# Tuning a nanobody against a thermonuclease family protein

The target is a thermonuclease family protein from Enterobacteriaceae, or possibly one domain of it. The binding site combines an exposed strand, the acidic loop that follows it, and a neighboring helix.

Target sequence: MLTAAATEIRIRLAGIDEPENGQPFGPRARQFLASRVAGRMVDILGDTRDRYGRVLGTLWADGRDINAELVCGGMAWAFRVRSEAQNPAYLQCENAAREQKKGLWRKPLRPDV

Starting nanobody: QVQLVESGGGLVQAGGSLRLSCAASGYTDGELYEGWFRQAPGKEREGVAAMFFVVGSTLYADSVKGRFTISRDKGKNTVYLQMDSLKPEDTATYYCAALWAIDVTSFSLHWGQGTQVTVSS

Predicted structure:
Amino acid sequence: MLTAAATEIRIRLAGIDEPENGQPFGPRARQFLASRVAGRMVDILGDTRDRYGRVLGTLWADGRDINAELVCGGMAWAFRVRSEAQNPAYLQCENAAREQKKGLWRKPLRPDV
Amino acid sequence: QVQLVESGGGLVQAGGSLRLSCAASGYTDGELYEGWFRQAPGKEREGVAAMFFVVGSTLYADSVKGRFTISRDKGKNTVYLQMDSLKPEDTATYYCAALWAIDVTSFSLHWGQGTQVTVSS
Repeated sequence: MLTAAATEIRIRLAGIDEPENGQPFGPRARQFLASRVAGRMVDILGDTRDRYGRVLGTLWADGRDINAELVCGGMAWAFRVRSEAQNPAYLQCENAAREQKKGLWRKPLRPDV
Repeated sequence: QVQLVESGGGLVQAGGSLRLSCAASGYTDGELYEGWFRQAPGKEREGVAAMFFVVGSTLYADSVKGRFTISRDKGKNTVYLQMDSLKPEDTATYYCAALWAIDVTSFSLHWGQGTQVTVSS
């Protein structure tokens, strides 16, 4: 529960999801995110909260949708309900990132194979 | 939990200096940036200075460039705001804030409680 004296605001990025199989947040994803927001004022657009009290929002920097950039860079997936992606632009980003083997879609050859 | 504690505010005459400190406690993997914001009565909170950790860059509001300097003592998990050549229009409550990535889709924005800076003529 957040009160009027609370000093923490939890944020969930709208329209995107974590990669399946629970891959951990790694240095590559952190570095990608940092590069997209570094040196910029970032706005969070959205005033809706989920059932856990997190702000559901879109990160914006210099007119760029950072949620979309995460998906286009292969760092996140398009959010789905009943296997249906809810944002067509994010789905297009996801498909392009998969085809181009970007981000977490990359599968480098292991040296022992 | 991450906690941010500001200190160093006070009353100072125009042209004077103050150094604000923001001490962070808690484990800090995933920190993206830490910065200073200020809010004068009846105005919206505005960004003053920020340090972006992964890239190592800094950002200043135009109104404070050349007068304010943000820095970090990594060993103490403390970020400082050195404020020189203070003007009455710098009077505000100053907040430190930190943005933490919990995972790729989840973030936590932490605010300090604020410290008052008053610059008199």

Structures and binding changes alike come from a computational model that judges predicted interfaces, not from measurements. Numbering is sequential along each chain rather than by an antibody scheme. Residues belong to the nanobody unless marked as the target's.

At the start, CDR3 and the adjoining framework pair with the target's backbone between T7 and L13, while CDR1 and CDR2 lean on the helix. Each round mutates the current lead, the best design so far.

## The CDR3 strand and the CDR2 contacts

Round 1 makes four mutations: V to F at position 104, S to V at 108, L to S at 109 and H to K at 110. V104 nestles among target E18, F25, L70 and M75, and the others line target E8 and I9. With these in place, predicted binding is far weaker than for the current lead. The model cannot place the variant reliably, so its contacts offer no explanation.

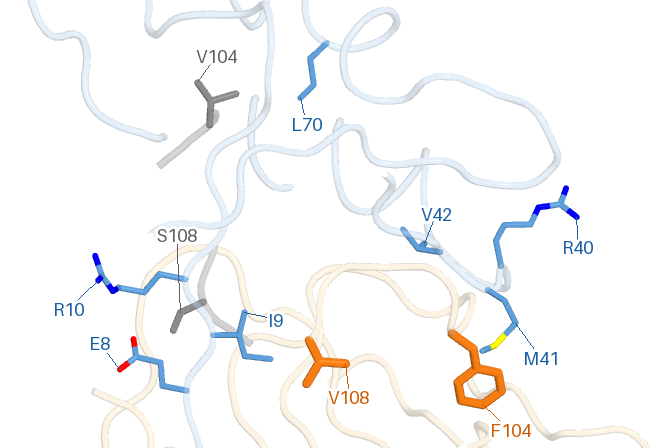
V to F at 104 and S to V at 108 are overlaid on the earlier pose near target E8 and L70, with old side chains gray, new ones orange and target residues blue. In every panel, a dashed line is a polar contact in that particular model; the text goes by what most predictions agree on, which may be fewer bonds.

Round 2 changes V to I at position 54, a CDR2 residue resting on target R30, Q31 and A34. The mutation is predicted to be a wash. Isoleucine touches the same residues, so its extra carbon probably adds little.

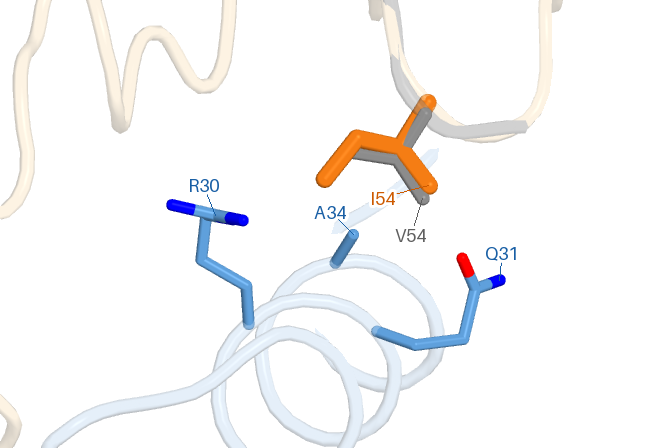
V to I at 54 sits beside target R30, Q31 and A34.

Round 3 pairs F to N at position 52 with V to F at 104. F52 covers target V37, A38 and G39, while V104 lies against target L70 and M75. This variant gives a predicted loss of affinity. No dependable pose emerges, and neither mutation can be blamed individually.

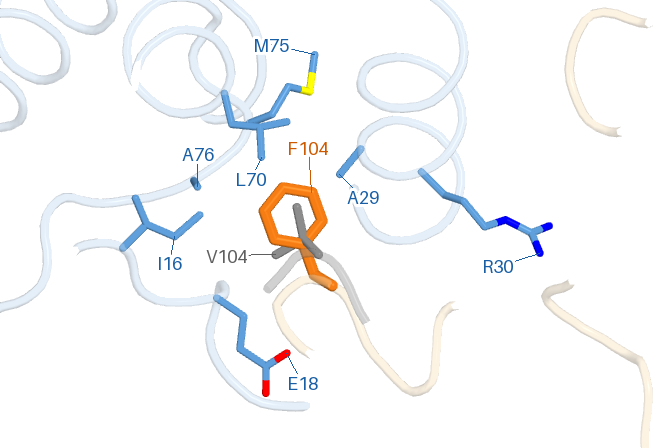
V to F at 104 appears among target E18, L70 and M75.

Round 4 changes S to G at position 57 and S to D at 108. S57 grazes target A38 and G39, and S108 hydrogen-bonds to target E8. In this variant, the modelled interaction is preserved. G57 makes no lasting contact, V55 picks up target S35, and D108 sits near the like-charged target E8, apparently at little cost. The starting design remains the current lead.

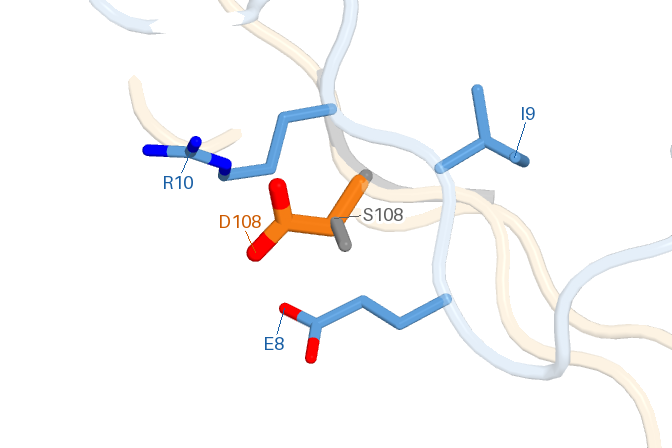
S to D at 108 lies along target E8, I9 and R10.

## CDR3 between the acidic loop and the helix

Round 5 changes D to R at position 103 and S to E at 106. D103 lies against target E18, acid beside acid, while S106 only brushes target I11, R12 and R54. The nanobody is predicted to hold the target more firmly, and this becomes the current lead.

E106 forms salt bridges with target R10 and R54. R103 rests on target E18, to which T105 gains hydrogen bonds. Better charge matching probably outweighs placing R103 near target R54, though the two mutations share the credit.

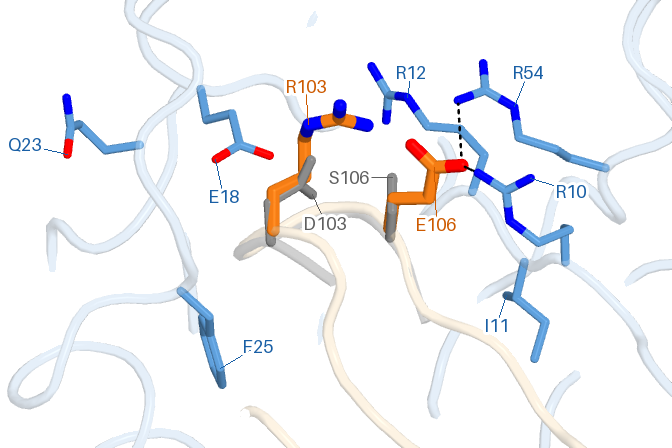
D to R at 103 and S to E at 106 appear with target R10, E18 and R54.

Round 6 changes A to M at position 101, where alanine touches target F25. With methionine in place, computed binding is stronger, and the mutation is carried forward. M101 contacts target A29 and R30, and V104 trades target F25 for A29. The longer, flexible side chain likely reaches helix surface that alanine cannot.

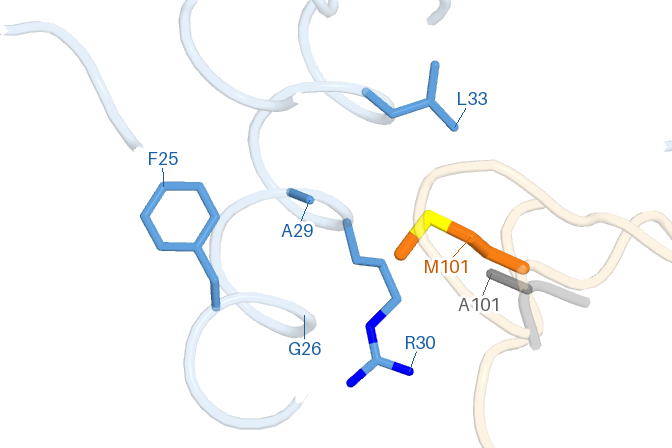
A to M at 101 sits near target F25, A29 and R30.

## The helix face and the middle of CDR3

Round 7 changes V to D at position 54, which now touches target A34. The prediction is a wash, so valine stays. D54 forms a salt bridge with target R30, but the cost of stripping water from the charges may cancel the benefit.

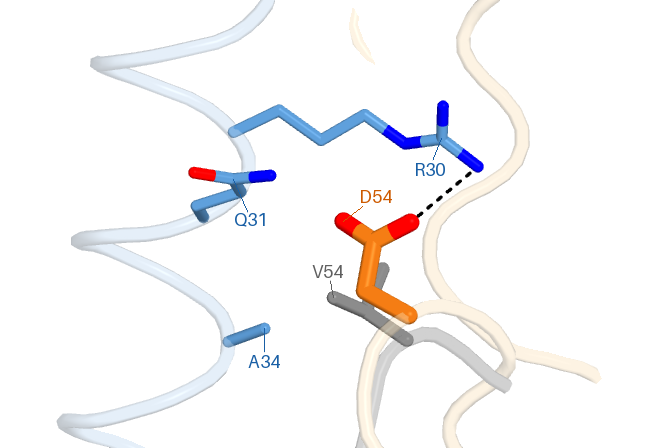
V to D at 54 faces target R30, Q31 and A34.

Round 8 changes V to F at position 55, V to M at 104, E to W at 106 and L to K at 109. V55 touches target A38, V104 touches target A29 and L70, E106 bridges target R10 and R54, and L109 lies on target I9. The result is a large predicted loss of affinity.

F55 and M104 both find contacts, but W106 cannot form the salt bridges, and K109 keeps only its backbone bond to target I9. Those losses are plausible causes, although neither is isolated.

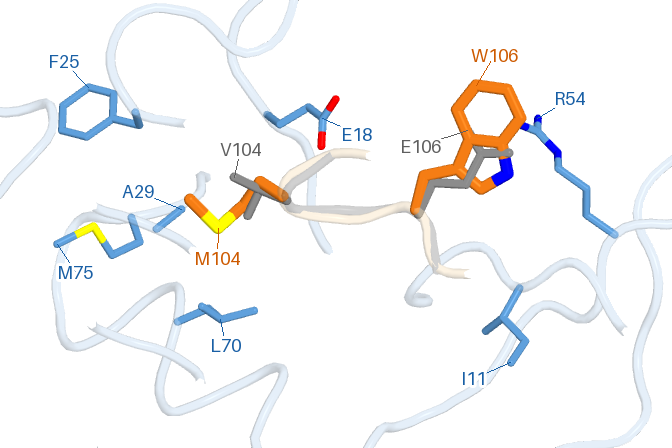
V to M at 104 and E to W at 106 appear with target E18, R54 and M75.

Round 9 changes L to V at position 32 in CDR1, where leucine meets target R30 and L33. The modelled interaction is preserved, and the current lead stands. V32 retains target L33 while F52 regains target V37, which may offset the shorter reach.

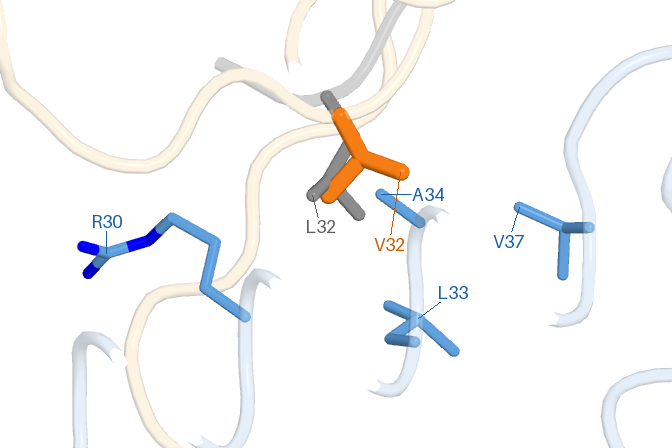
L to V at 32 lies beside target R30, L33 and V37.

Round 10 changes I to V at position 102, V to S at 104, S to A at 108 and H to L at 110. I102 has no stable partner, V104 touches target A29 and L70, and S108 and H110 both meet target E8. This nanobody is expected to hold the target less firmly.

V102 skims target R10, S104 hydrogen-bonds to target E18, and A108 and L110 rest on target E8. Packing is lost at 104, 105 and 109, which may matter more than the new hydrogen bonds.

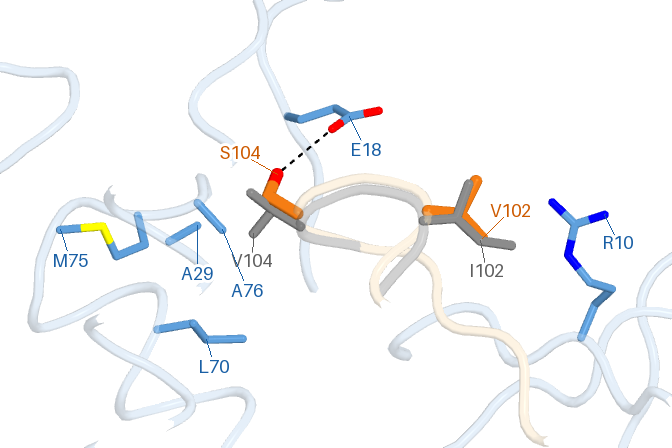
V to S at 104 and I to V at 102 appear with target R10, E18 and L70.

Round 11 changes W to A at position 100 and S to D at 108. W100 has no consistent target contact, and S108 hydrogen-bonds to target E8. With both in place, predicted binding is about the same, and neither is kept. A100 also stays clear of the target, suggesting that this side chain contributes little, and D108 again sits near target E8.

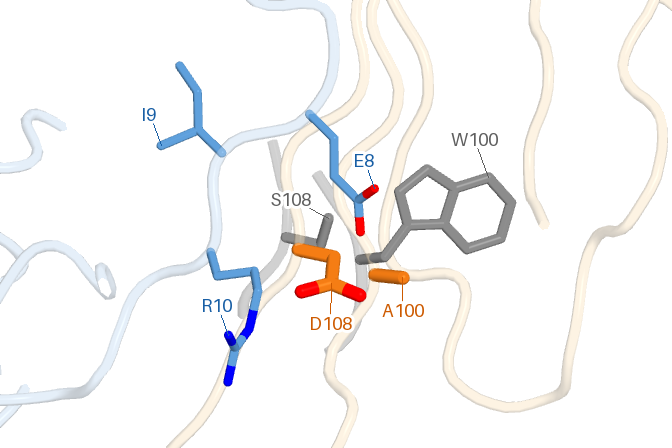
S to D at 108 and W to A at 100 are shown with target E8, I9 and R10.

## CDR1 and the backbone pairing

Round 12 changes Y to V at position 33, where tyrosine only brushes target V42. The mutation is a predicted setback. V33 has no stable target contact, but so small a difference in contacts does not explain the result.

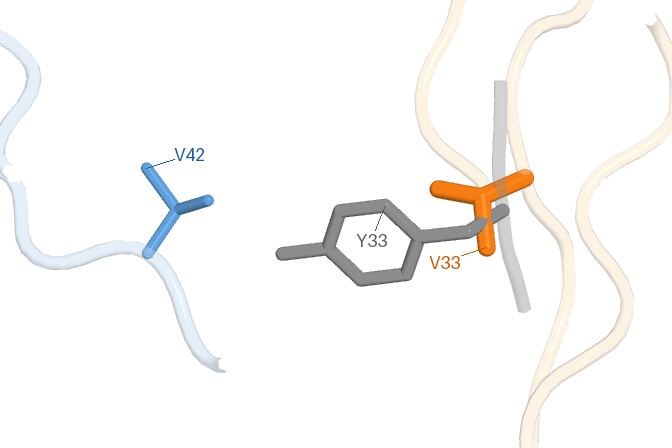
Y to V at 33 is shown with target V42.

Round 13 changes T to S at position 105. Threonine fits against target R12, I16, D17 and E18, hydrogen-bonding to target L13 and E18. Predicted affinity is level with the current lead, which stays. Serine gives up some packing but keeps the backbone bonds to target L13 and E18, so those may matter more than the methyl group.

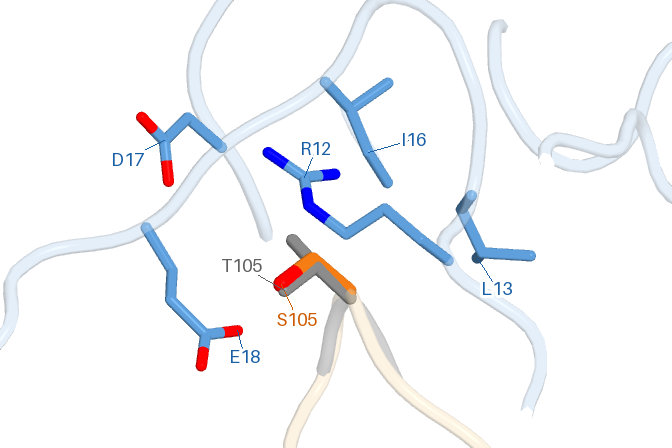
T to S at 105 sits among target L13, I16 and E18.

## Across the helix and the strand

Round 14 changes L to V at position 32, F to I at 52, V to D at 54 and F to V at 107. L32 touches target R30 and L33, F52 target A38 and G39, and V54 target A34. F107 pairs with the backbone of target I11 and contacts target L13, L33 and L59. In this variant, the computed interaction is strengthened, and it becomes the current lead.

V107 keeps the backbone bond and touches target I11 and L13. V32 and I52 reach target A34, and D54 bridges to target R30. Y33 now settles on target V37 and A38, and framework F37 on target G39. Smaller side chains may let the surfaces sit closer. The mutations at 32 and 54 are each neutral alone, so the gain presumably involves 52, 107 or the combination.

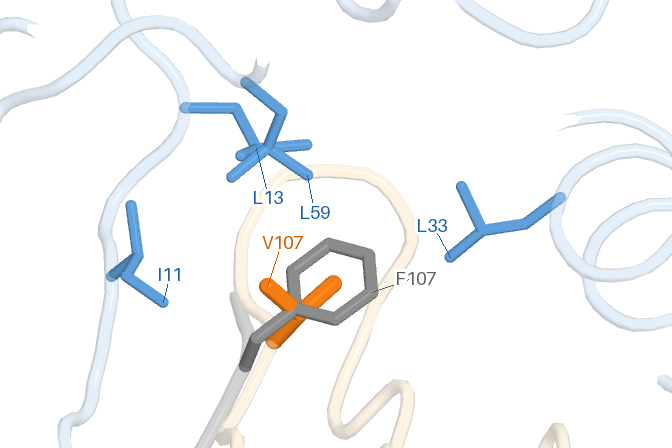
F to V at 107 lies near target I11, L13, L33 and L59.

Round 15 changes S to D at position 108, where serine now touches target R10. The nanobody is predicted to hold the target just as firmly, and serine stays. D108 lies against target E8, where exposure to water may soften the repulsion.

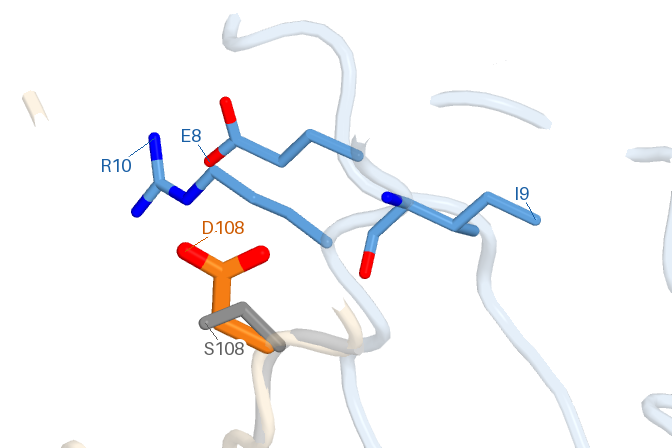
S to D at 108 appears beside target E8 and R10.

Round 16 changes Y to I at position 33, now resting on target V37 and A38. With isoleucine in place, modelled binding is weaker. I33 touches target A34 and A38, but V32 loses its helix contacts. Together with round 12, this suggests that tyrosine supports CDR1 in a way that smaller, beta-branched residues do not.

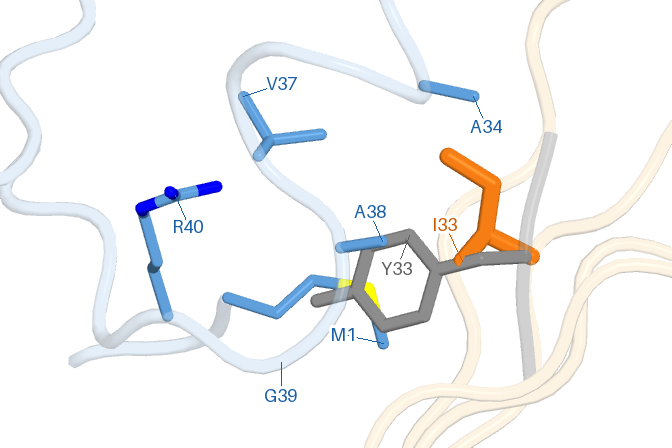
Y to I at 33 faces target A34, V37 and A38.

Round 17 changes I to Q at position 52 and V to I at 104. I52 touches target A34 and A38, and V104 makes a backbone hydrogen bond to target E18. The pair is predicted to be a setback. Q52 hydrogen-bonds to the backbone of target A34, and I104 adds packing, but F37 leaves target G39. A polar group may suit this nonpolar patch poorly, or the larger residue at 104 may shift the fit.

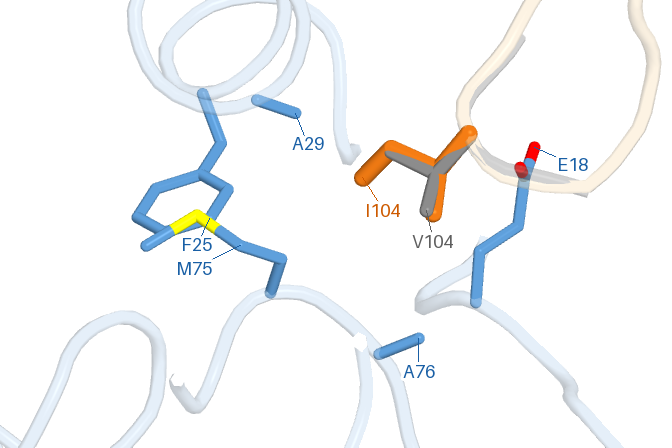
V to I at 104 sits among target E18, A29 and A76.

## The whole interface

The best design is the round 14 variant, predicted to bind far better than the start, with moderate confidence in its interface. It carries V32, I52, D54, M101, R103, E106 and V107 from rounds 5, 6 and 14.

Final nanobody: QVQLVESGGGLVQAGGSLRLSCAASGYTDGEVYEGWFRQAPGKEREGVAAMIFDVGSTLYADSVKGRFTISRDKGKNTVYLQMDSLKPEDTATYYCAALWMIRVTEVSLHWGQGTQVTVSS

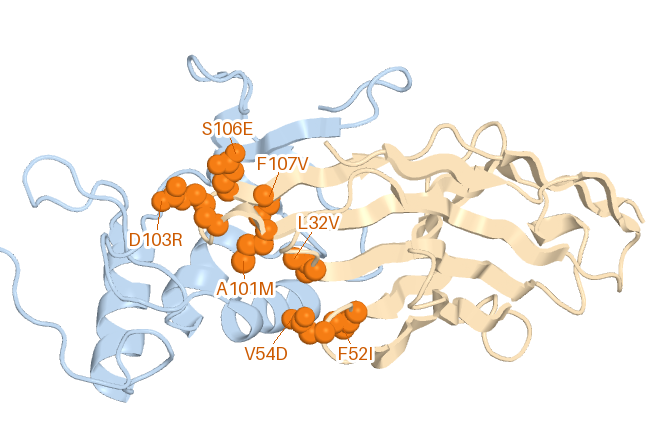
The final complex shows the target in pale blue, the nanobody in pale orange and the mutated side chains as orange spheres.

The predictions favor a binder whose backbone at 105, 107, 109 and 111 pairs with target L13, I11, I9 and T7. Around that pairing they favor complementary charges, tested together: a base at 103 for target E18 and an acid at 106 for target R54.

On the helix, they favor a long nonpolar side chain at 101, the only improvement traced to a single mutation, and tyrosine at 33. Compact nonpolar residues at 32, 52 and 107 do well as a set with an acid at 54 facing target R30.

Position 54 tolerates several side chains, 105 accepts serine and 108 accepts aspartate. Avoid valine or isoleucine at 33. Be wary of polar residues at 52, losing the acid at 106 or the leucine at 109, and replacing V104, although these changes appear only alongside other mutations in designs predicted to bind more weakly.